# Side-chain chemistry of a minibinder against Daphnia glutaredoxin-2

How can a small helical protein grip a surface that mixes aromatic rings with charged groups? Ring faces can be buried against nonpolar side chains, but hydroxyls and charges need new partners when they give up their water. This is the problem posed by mitochondrial glutaredoxin-2 from Daphnia, at a site where tyrosines, a cysteine and a proline lie among lysines, aspartates and threonines.

Target sequence: MGINSSSPSSEMSGAVTNAIRQRISQNTVVIYSKTYCPYCTMAKEVFDKMRQPYDLIELDQVQDSEQIQDALGKMTGTRTVPRVFVKGQCIGGGTDTQSLYKQGKLQDMLK

Starting binder, 86 residues: SVEEIKREIRKAAREGIKFFKQAVDKLEKEGTERARAILRTLKKFAATFAKQMKIFYGDGLSEKELKKILEIVEDFRDNAADALAQ

Folding the sequences together gives this model.
Amino acid sequence: MGINSSSPSSEMSGAVTNAIRQRISQNTVVIYSKTYCPYCTMAKEVFDKMRQPYDLIELDQVQDSEQIQDALGKMTGTRTVPRVFVKGQCIGGGTDTQSLYKQGKLQDMLK
Amino acid sequence: SVEEIKREIRKAAREGIKFFKQAVDKLEKEGTERARAILRTLKKFAATFAKQMKIFYGDGLSEKELKKILEIVEDFRDNAADALAQ
């Protein structure tokens, strides 16, 4: 058997994307975040007010942060944090999260 | 290299400042509560950015420390660009 034609970079990207898909399917709320980002704090505060548990990944504390952000960028159209997922669907960033909360729509999604 | 990272920091900082100034002007003219919330948060990020630039112009920074500064500065630039684009 010959060596597979897939490059290590392509295989890493696929594995990262699959890990993201698995995480967002397994957790009602997932926040991809960085500890120093105030928009991330904004998103966290919304779910904290709702007493809604969320899975939190602080990308500035993981080794493969660039690969994850690249994958999130391809999946959602935006690579910046926060990237917020509710029931497997990207709802946007911190400002989007806050807006949905103020409108009552985020509460409806989580019912 | 250290010098390449420093060049990238200066480039990202210039872009970030440009986008920030444009975003501030646009959001202040819009004047909505949503625009004020975005601007308030972006100003907090600008304070973080300014702190990193003060550290950057200090002495004795390792390559690891410079890479961390670059990450934060690039994130500020990108968030300022996002705020401008709405």
């Amino acid at each position: 058997m010959g060596i597979n034609s897939s490059s290590p970079s392509s295989e890493m990207s696929g594995a990262v994307t699959n890990a993201i898909r698995q995480r967002i399917s397994q957790n009602t709320v997932v926040i991809y975040s960085k500890t120093y980002c105030p928009y991330c704090t904004m998103a966290k505060e919304v779910f904290d007010k709702m007493r809604q548990p969320y899975d939190l990944i602080e990308l500035d504390q993981v080794q493969d942060s660039e690969q994850i952000q690249d994958a999130l960028g391809k999946m959602t159209g935006t690579r910046t944090v926060p990237r917020v997922f509710v029931k497997g669907q990207c709802i946007g960033g911190g400002t989007d999260t806050q807006s949905l909360y103020k409108q009552g729509k985020l509460q409806d999604m989580l019912k | 290299s250290v010098e390449e990272i420093k060049r990238e920091i200066r480039k990202a900082a210039r872009e970030g400042i440009k986008f920030f100034k444009q975003a501030v002007d646009k959001l202040e003219k819009e004047g909505t509560e949503r625009a004020r919330a975005i601007l308030r948060t972006l100003k907090k990020f600008a304070a973080t950015f300014a702190k990193q630039m003060k550290i950057f112009y200090g002495d004795g920074l390792s390559e690891k420390e410079l890479k961390k500064i670059l990450e934060i500065v690039e994130d500020f630039r990108d968030n300022a660009a996002d705020a401008l684009a709405q």

All structures and binding changes described here are computed predictions, not experimental observations. Each step makes one swap in the binder and compares it with the parent, the best design up to that point.

## The charged edge of helix 3

Step 1. The binder's Glu71, on helix 3, forms a salt bridge with the target's Lys34. Is the Glu71Met variant predicted to bind more strongly?

Result: No, it is predicted to bind more weakly, and the parent stays. Methionine lies against the target's Lys34, Tyr36 and Asp60, but it cannot form the salt bridge, and the bridge from binder Lys68 to target Asp60 also disappears. In this parent, the added packing apparently fails to cover the cost.

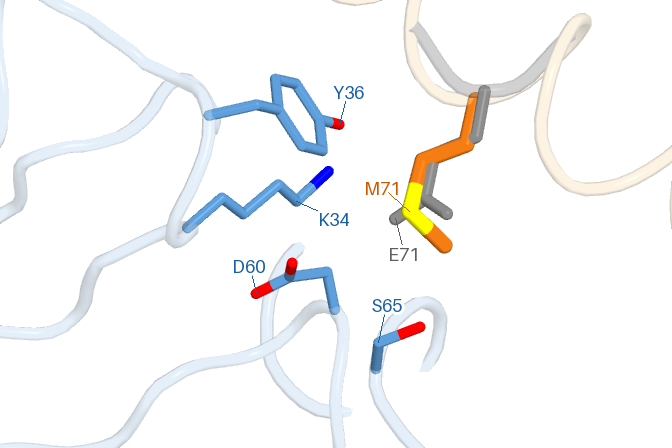
Glu71Met beside target Lys34, Tyr36 and Asp60, with the old side chain in gray, the new one in orange and target residues in blue. Only one of the repeated predictions is pictured each time, with dashes for its possible hydrogen bonds; the description keeps to bonds found in a majority of the models.

Step 2. One turn away, the binder's Lys68 pairs with the charge of the target's Asp60. Is predicted binding lost with Lys68Met?

Result: Yes, it declines sharply in the model, so lysine is retained. The variant has no reliable placement on the target. Losing the charge pair may contribute, but step 1 breaks the same bridge at a smaller cost, so that is probably only part of the reason.

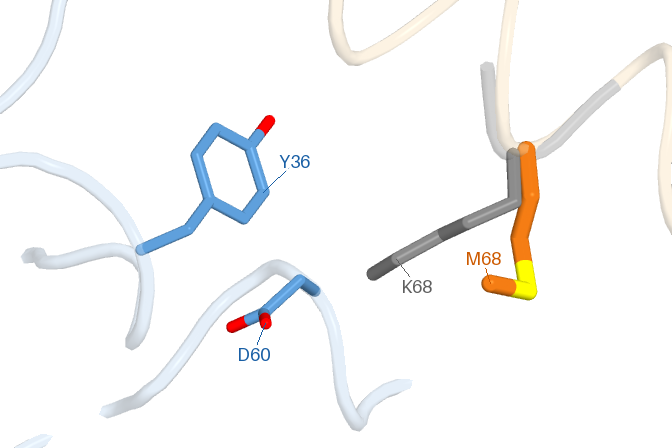
Lys68Met, with the variant laid onto the parent's pose, near target Tyr36 and Asp60.

## Helix 2 and the target's tyrosines

Step 3. The binder's Leu42, on helix 2, only grazes the target's Tyr39. Is Leu42Ile bad news for modelled binding?

Result: Yes, the prediction is much worse, and the swap is dropped. No dependable bound arrangement emerges. Isoleucine branches closer to the backbone than leucine, which might disturb the helix or its packing within the binder, but the faint original contact does not explain so large a loss.

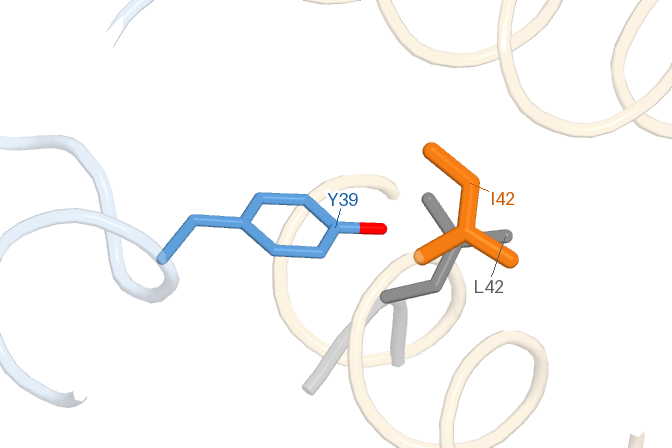
Leu42Ile next to target Tyr39.

Step 4. Farther along helix 2, the binder's Thr48 makes no lasting contact with the target. Does Thr48Val improve predicted binding?

Result: Yes, computed binding goes up greatly, and this variant becomes the parent. Valine has nearly the shape of threonine, with a methyl in place of the hydroxyl, and it just brushes the target's Tyr36. So light a touch hardly accounts for the gain. A more nonpolar environment beside the ring, or a steadier helix 2, may contribute.

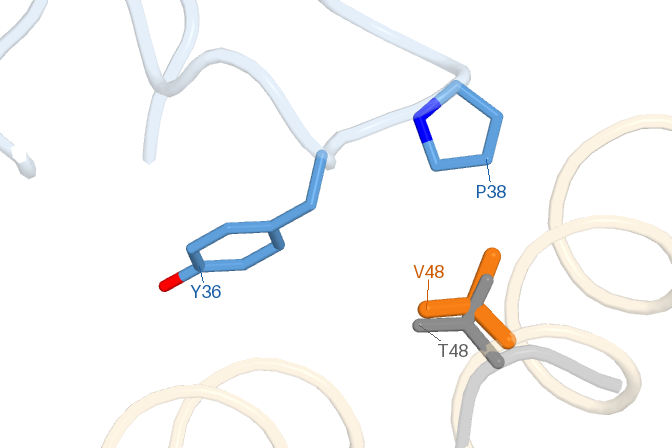
Thr48Val with target Tyr36 and Pro38.

Step 5. The binder's Phe45, also on helix 2, rests against the target's Tyr36, Cys37, Pro38 and Tyr39. Does the model suggest that Phe45Glu favors or disfavors binding?

Result: It strongly disfavors predicted binding, and phenylalanine stays. The variant cannot be positioned with confidence. The likely reason is that glutamate removes a broad nonpolar surface and brings a charge to a patch that offers no opposite charge.

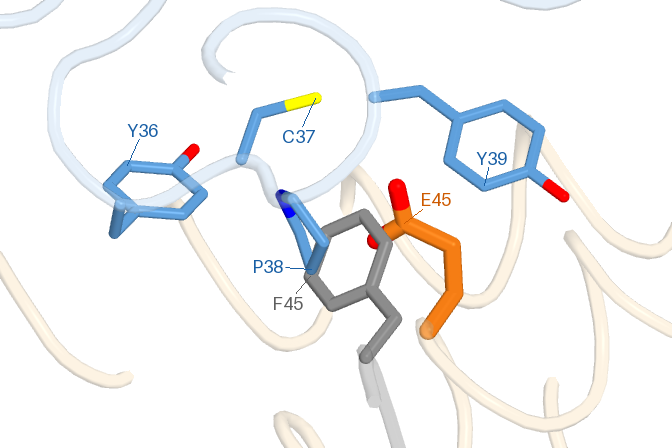
Phe45Glu with target Tyr36, Cys37, Pro38 and Tyr39.

Step 6. The binder's Ile55 sits late in helix 2 and has no consistent partner on the target. Is Ile55Glu expected to bind more strongly?

Result: No, predicted binding is comparable, and the parent is unchanged. Glutamate finds no regular partner either. The position probably lies far enough from the interface for a new charge to matter little.

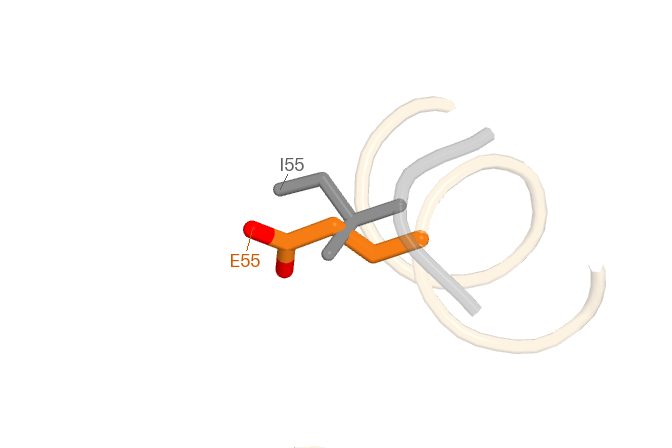
Ile55Glu, with no target residue close enough to be drawn.

Step 7. The ring of binder Phe45 spans the target segment from Tyr36 to Tyr39. Is modelled binding lost with Phe45Val?

Result: Yes, it is predicted to fall steeply, so the swap is set aside. Valine still meets the target's Pro38 and Tyr39 but no longer reaches Tyr36 or Cys37. Backbone hydrogen bonds linking binder Ile38 and Leu42 to target Tyr39 also vanish. Being nonpolar seems insufficient here without the reach of a ring.

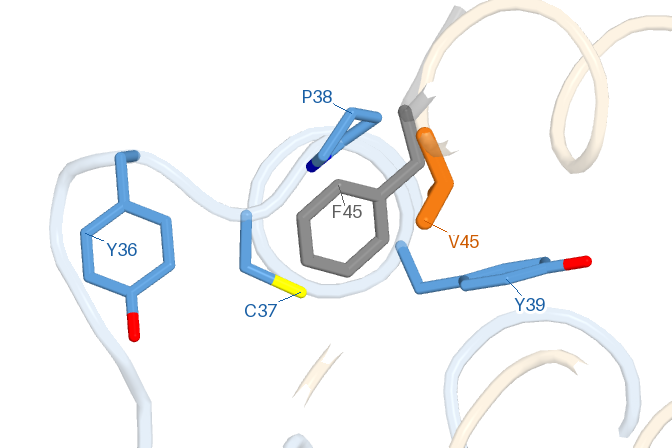
Phe45Val beside the target segment from Tyr36 to Tyr39.

## The middle of helix 3

Step 8. The binder's Ile72 leans on the target's Tyr36 from helix 3. Would Ile72Lys be bad news for predicted binding?

Result: Yes, computed binding is far weaker, and isoleucine remains. The model settles on no trustworthy complex. A flexible chain ending in a charge is presumably a poor replacement for a compact hydrocarbon against the tyrosine ring.

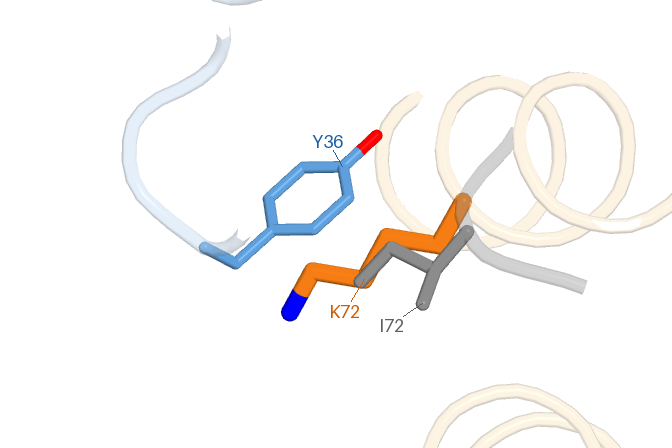
Ile72Lys next to target Tyr36.

Step 9. A turn farther on, the binder's Asp75 forms a salt bridge with target Lys34 and a hydrogen bond with target Tyr36, while nestling against both. Does Asp75Gln make the binder bind better in the model?

Result: No, it is predicted to bind much worse, and aspartate is kept. The variant's position on the target is uncertain. Glutamine can form hydrogen bonds, but it is longer and neutral, so it probably cannot serve both partners. This swap does not separate the effect of charge from that of length.

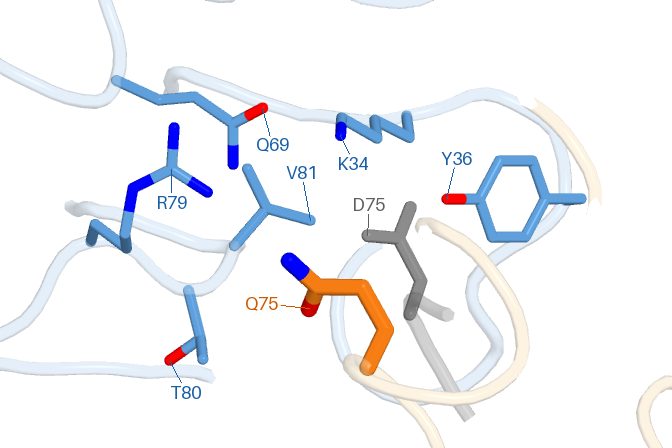
Asp75Gln among target residues including Lys34, Tyr36, Gln69 and Thr80.

## Around the target's Pro38

Step 10. On helix 2, the binder's Lys44 lies against the target's Pro38. Is Lys44Arg expected to favor or disfavor binding?

Result: It disfavors binding in the prediction and is not carried forward. Arginine keeps the positive charge and touches the same proline, so the contacts leave the loss unexplained. Its broad, flat end group may simply fit less comfortably.

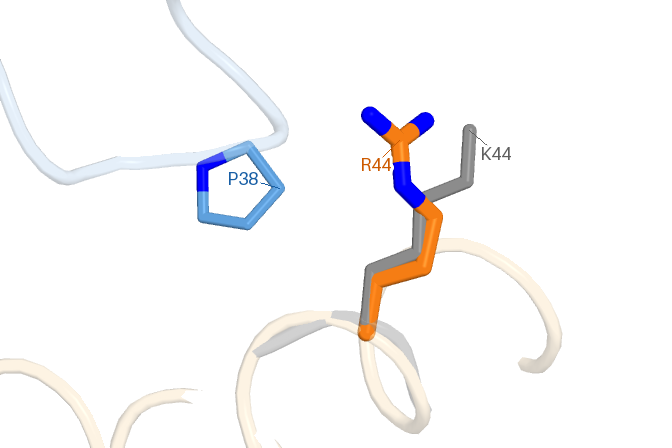
Lys44Arg beside target Pro38.

Step 11. The neighboring binder residue, Phe45, covers that proline along with the target's Tyr36, Cys37 and Tyr39. Is the Phe45Trp variant predicted to bind more strongly?

Result: No, its modelled binding is weaker, and the parent stands. Tryptophan reaches all the same target residues, but the backbone hydrogen bond between binder Leu42 and target Tyr39 is lost. The penalty is smaller than with valine or glutamate, which suggests that an aromatic ring suits the patch but that extra bulk nudges the helix.

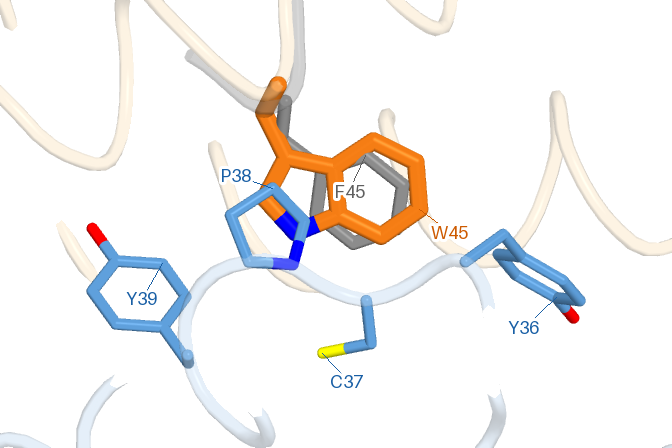
Phe45Trp with target Tyr36, Cys37, Pro38 and Tyr39.

## Helix 3 opposite the target's Lys34 and Tyr36

Step 12. In the current parent, which carries Val48, binder Glu71 bridges to target Lys34 and also touches target Tyr36. Is predicted binding lost with Glu71Met in this setting?

Result: No, the model shows a gain, and the design with Val48 and Met71 becomes the parent. As in step 1, methionine contacts the target's Lys34, Tyr36 and Asp60, and binder Lys68 loses its bridge to that aspartate. Binder Glu74 also comes near the like charge of target Glu66, which would ordinarily be unhelpful.

These contacts do not explain the reversal. The two parents differ only at position 48, so valine there may change how well the methionine's packing pays off, perhaps through the target's Tyr36, which both residues approach.

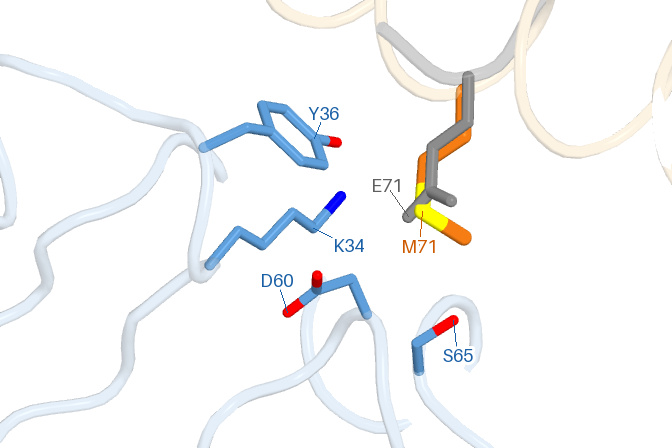
Glu71Met with target Lys34, Tyr36, Asp60 and Ser65.

Step 13. The binder's Met71 now stretches across target Lys34, Tyr36 and Asp60. Is Met71Tyr bad news for computed binding?

Result: Yes, the predicted loss is large, and methionine stays. Tyrosine keeps those neighbors and adds hydrogen bonds to target Lys34 and Ser65, while binder Glu74 no longer sits near target Glu66. However, binder Phe45 loses touch with target Cys37, and binder Asn79 with target Tyr39. The rigid ring may win its local contacts by shifting the rest of the interface.

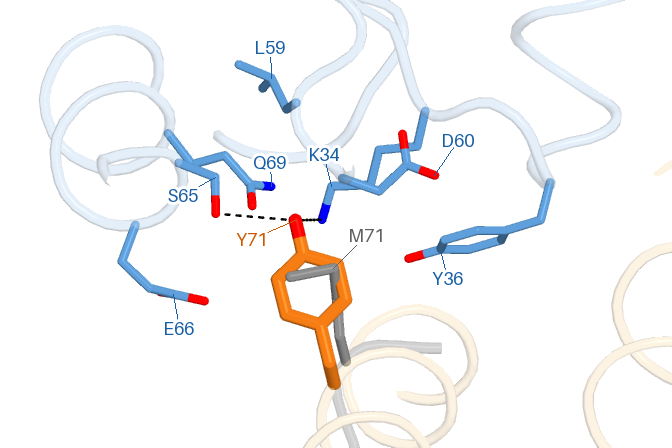
Met71Tyr among target residues including Lys34, Tyr36, Asp60, Ser65 and Glu66.

Step 14. Next door, the binder's Ile72 presses against target Tyr36. Does Ile72Tyr improve binding in the model?

Result: No, predicted binding is far worse, and the swap is discarded. There is no reliable complex to inspect. Two tyrosines can stack in principle, but the space here may be too tight for another ring.

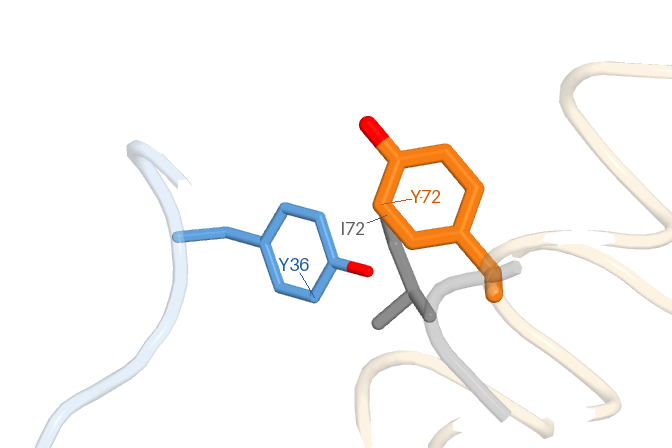
Ile72Tyr beside target Tyr36.

Step 15. Binder Ile72 meets target Tyr36 with a side chain that branches near the backbone, as threonine also does. Does Ile72Thr favor or disfavor predicted binding?

Result: It heavily disfavors binding in the model, so the parent keeps isoleucine. Threonine still touches target Tyr36, but it is smaller and more polar. Together with the lysine and tyrosine variants, this suggests that the position needs both a particular size and a nonpolar surface.

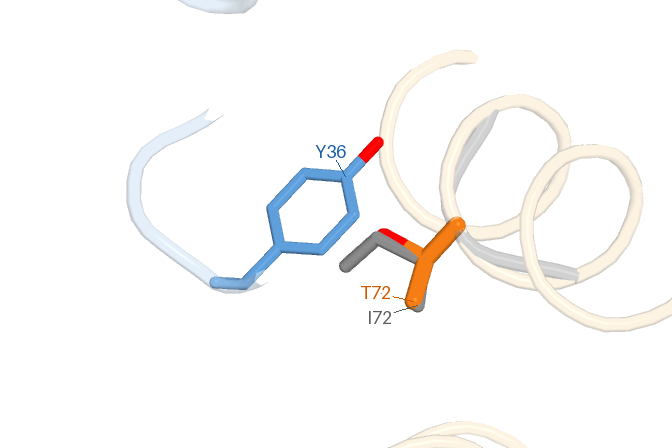
Ile72Thr with target Tyr36.

## Helix 2 near the target's Tyr39 and Thr95

Step 16. The binder's Ile38 has a backbone hydrogen bond with target Tyr39 and rests on target Thr95. Is the Ile38Asn variant predicted to bind more strongly?

Result: Yes, it appears stronger in the model and becomes the parent. Asparagine preserves both interactions and adds a side-chain hydrogen bond to target Tyr39. The gain plausibly comes from giving that tyrosine another polar partner without surrendering the existing packing.

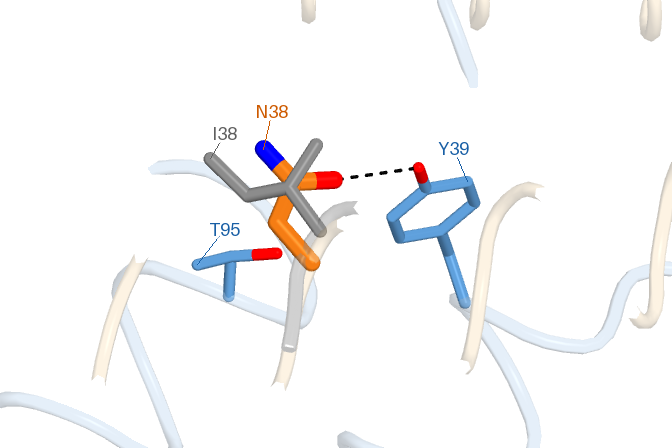
Ile38Asn with target Tyr39 and Thr95.

## The whole interface

The best design in the series carries Ile38Asn, Thr48Val and Glu71Met. It is predicted to bind far better than the starting design, and its interface is modelled with confidence.

Final sequence: SVEEIKREIRKAAREGIKFFKQAVDKLEKEGTERARANLRTLKKFAAVFAKQMKIFYGDGLSEKELKKILMIVEDFRDNAADALAQ

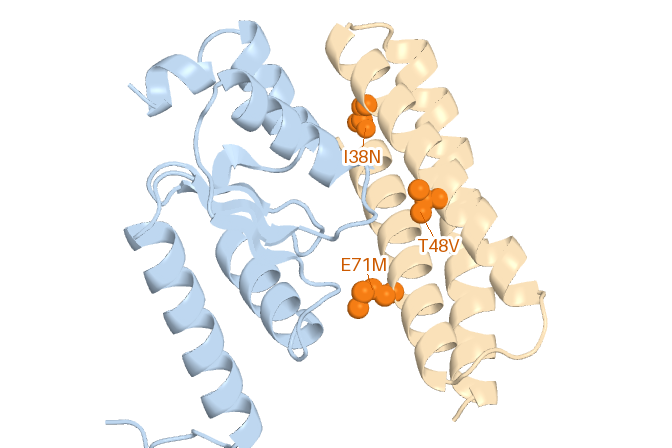
The whole final complex, with the target in pale blue, the binder in pale orange and the side chains that differ from the start as orange spheres.

The predictions favor a binder that surrounds the target's Tyr36 to Tyr39 segment with closely fitted side chains. On helix 2, this means phenylalanine at 45, supported by leucine at 42, lysine at 44 and valine at 48, with asparagine at 38 hydrogen bonding to target Tyr39. On helix 3, they favor isoleucine at 72 against target Tyr36, aspartate at 75 to engage both that tyrosine and target Lys34, and lysine at 68, which also rests on the tyrosine in the final model. Methionine at 71 is favored only in the parent that carries Val48.

The predictions argue against charged, smaller or bulkier replacements at binder positions 45 and 72, tyrosine at 71, and the neutral swaps tried at 68 and 75. Even the conservative Leu42Ile and Lys44Arg are disfavored. New hydrogen bonds appear most useful when they leave the packing around the target's tyrosines intact.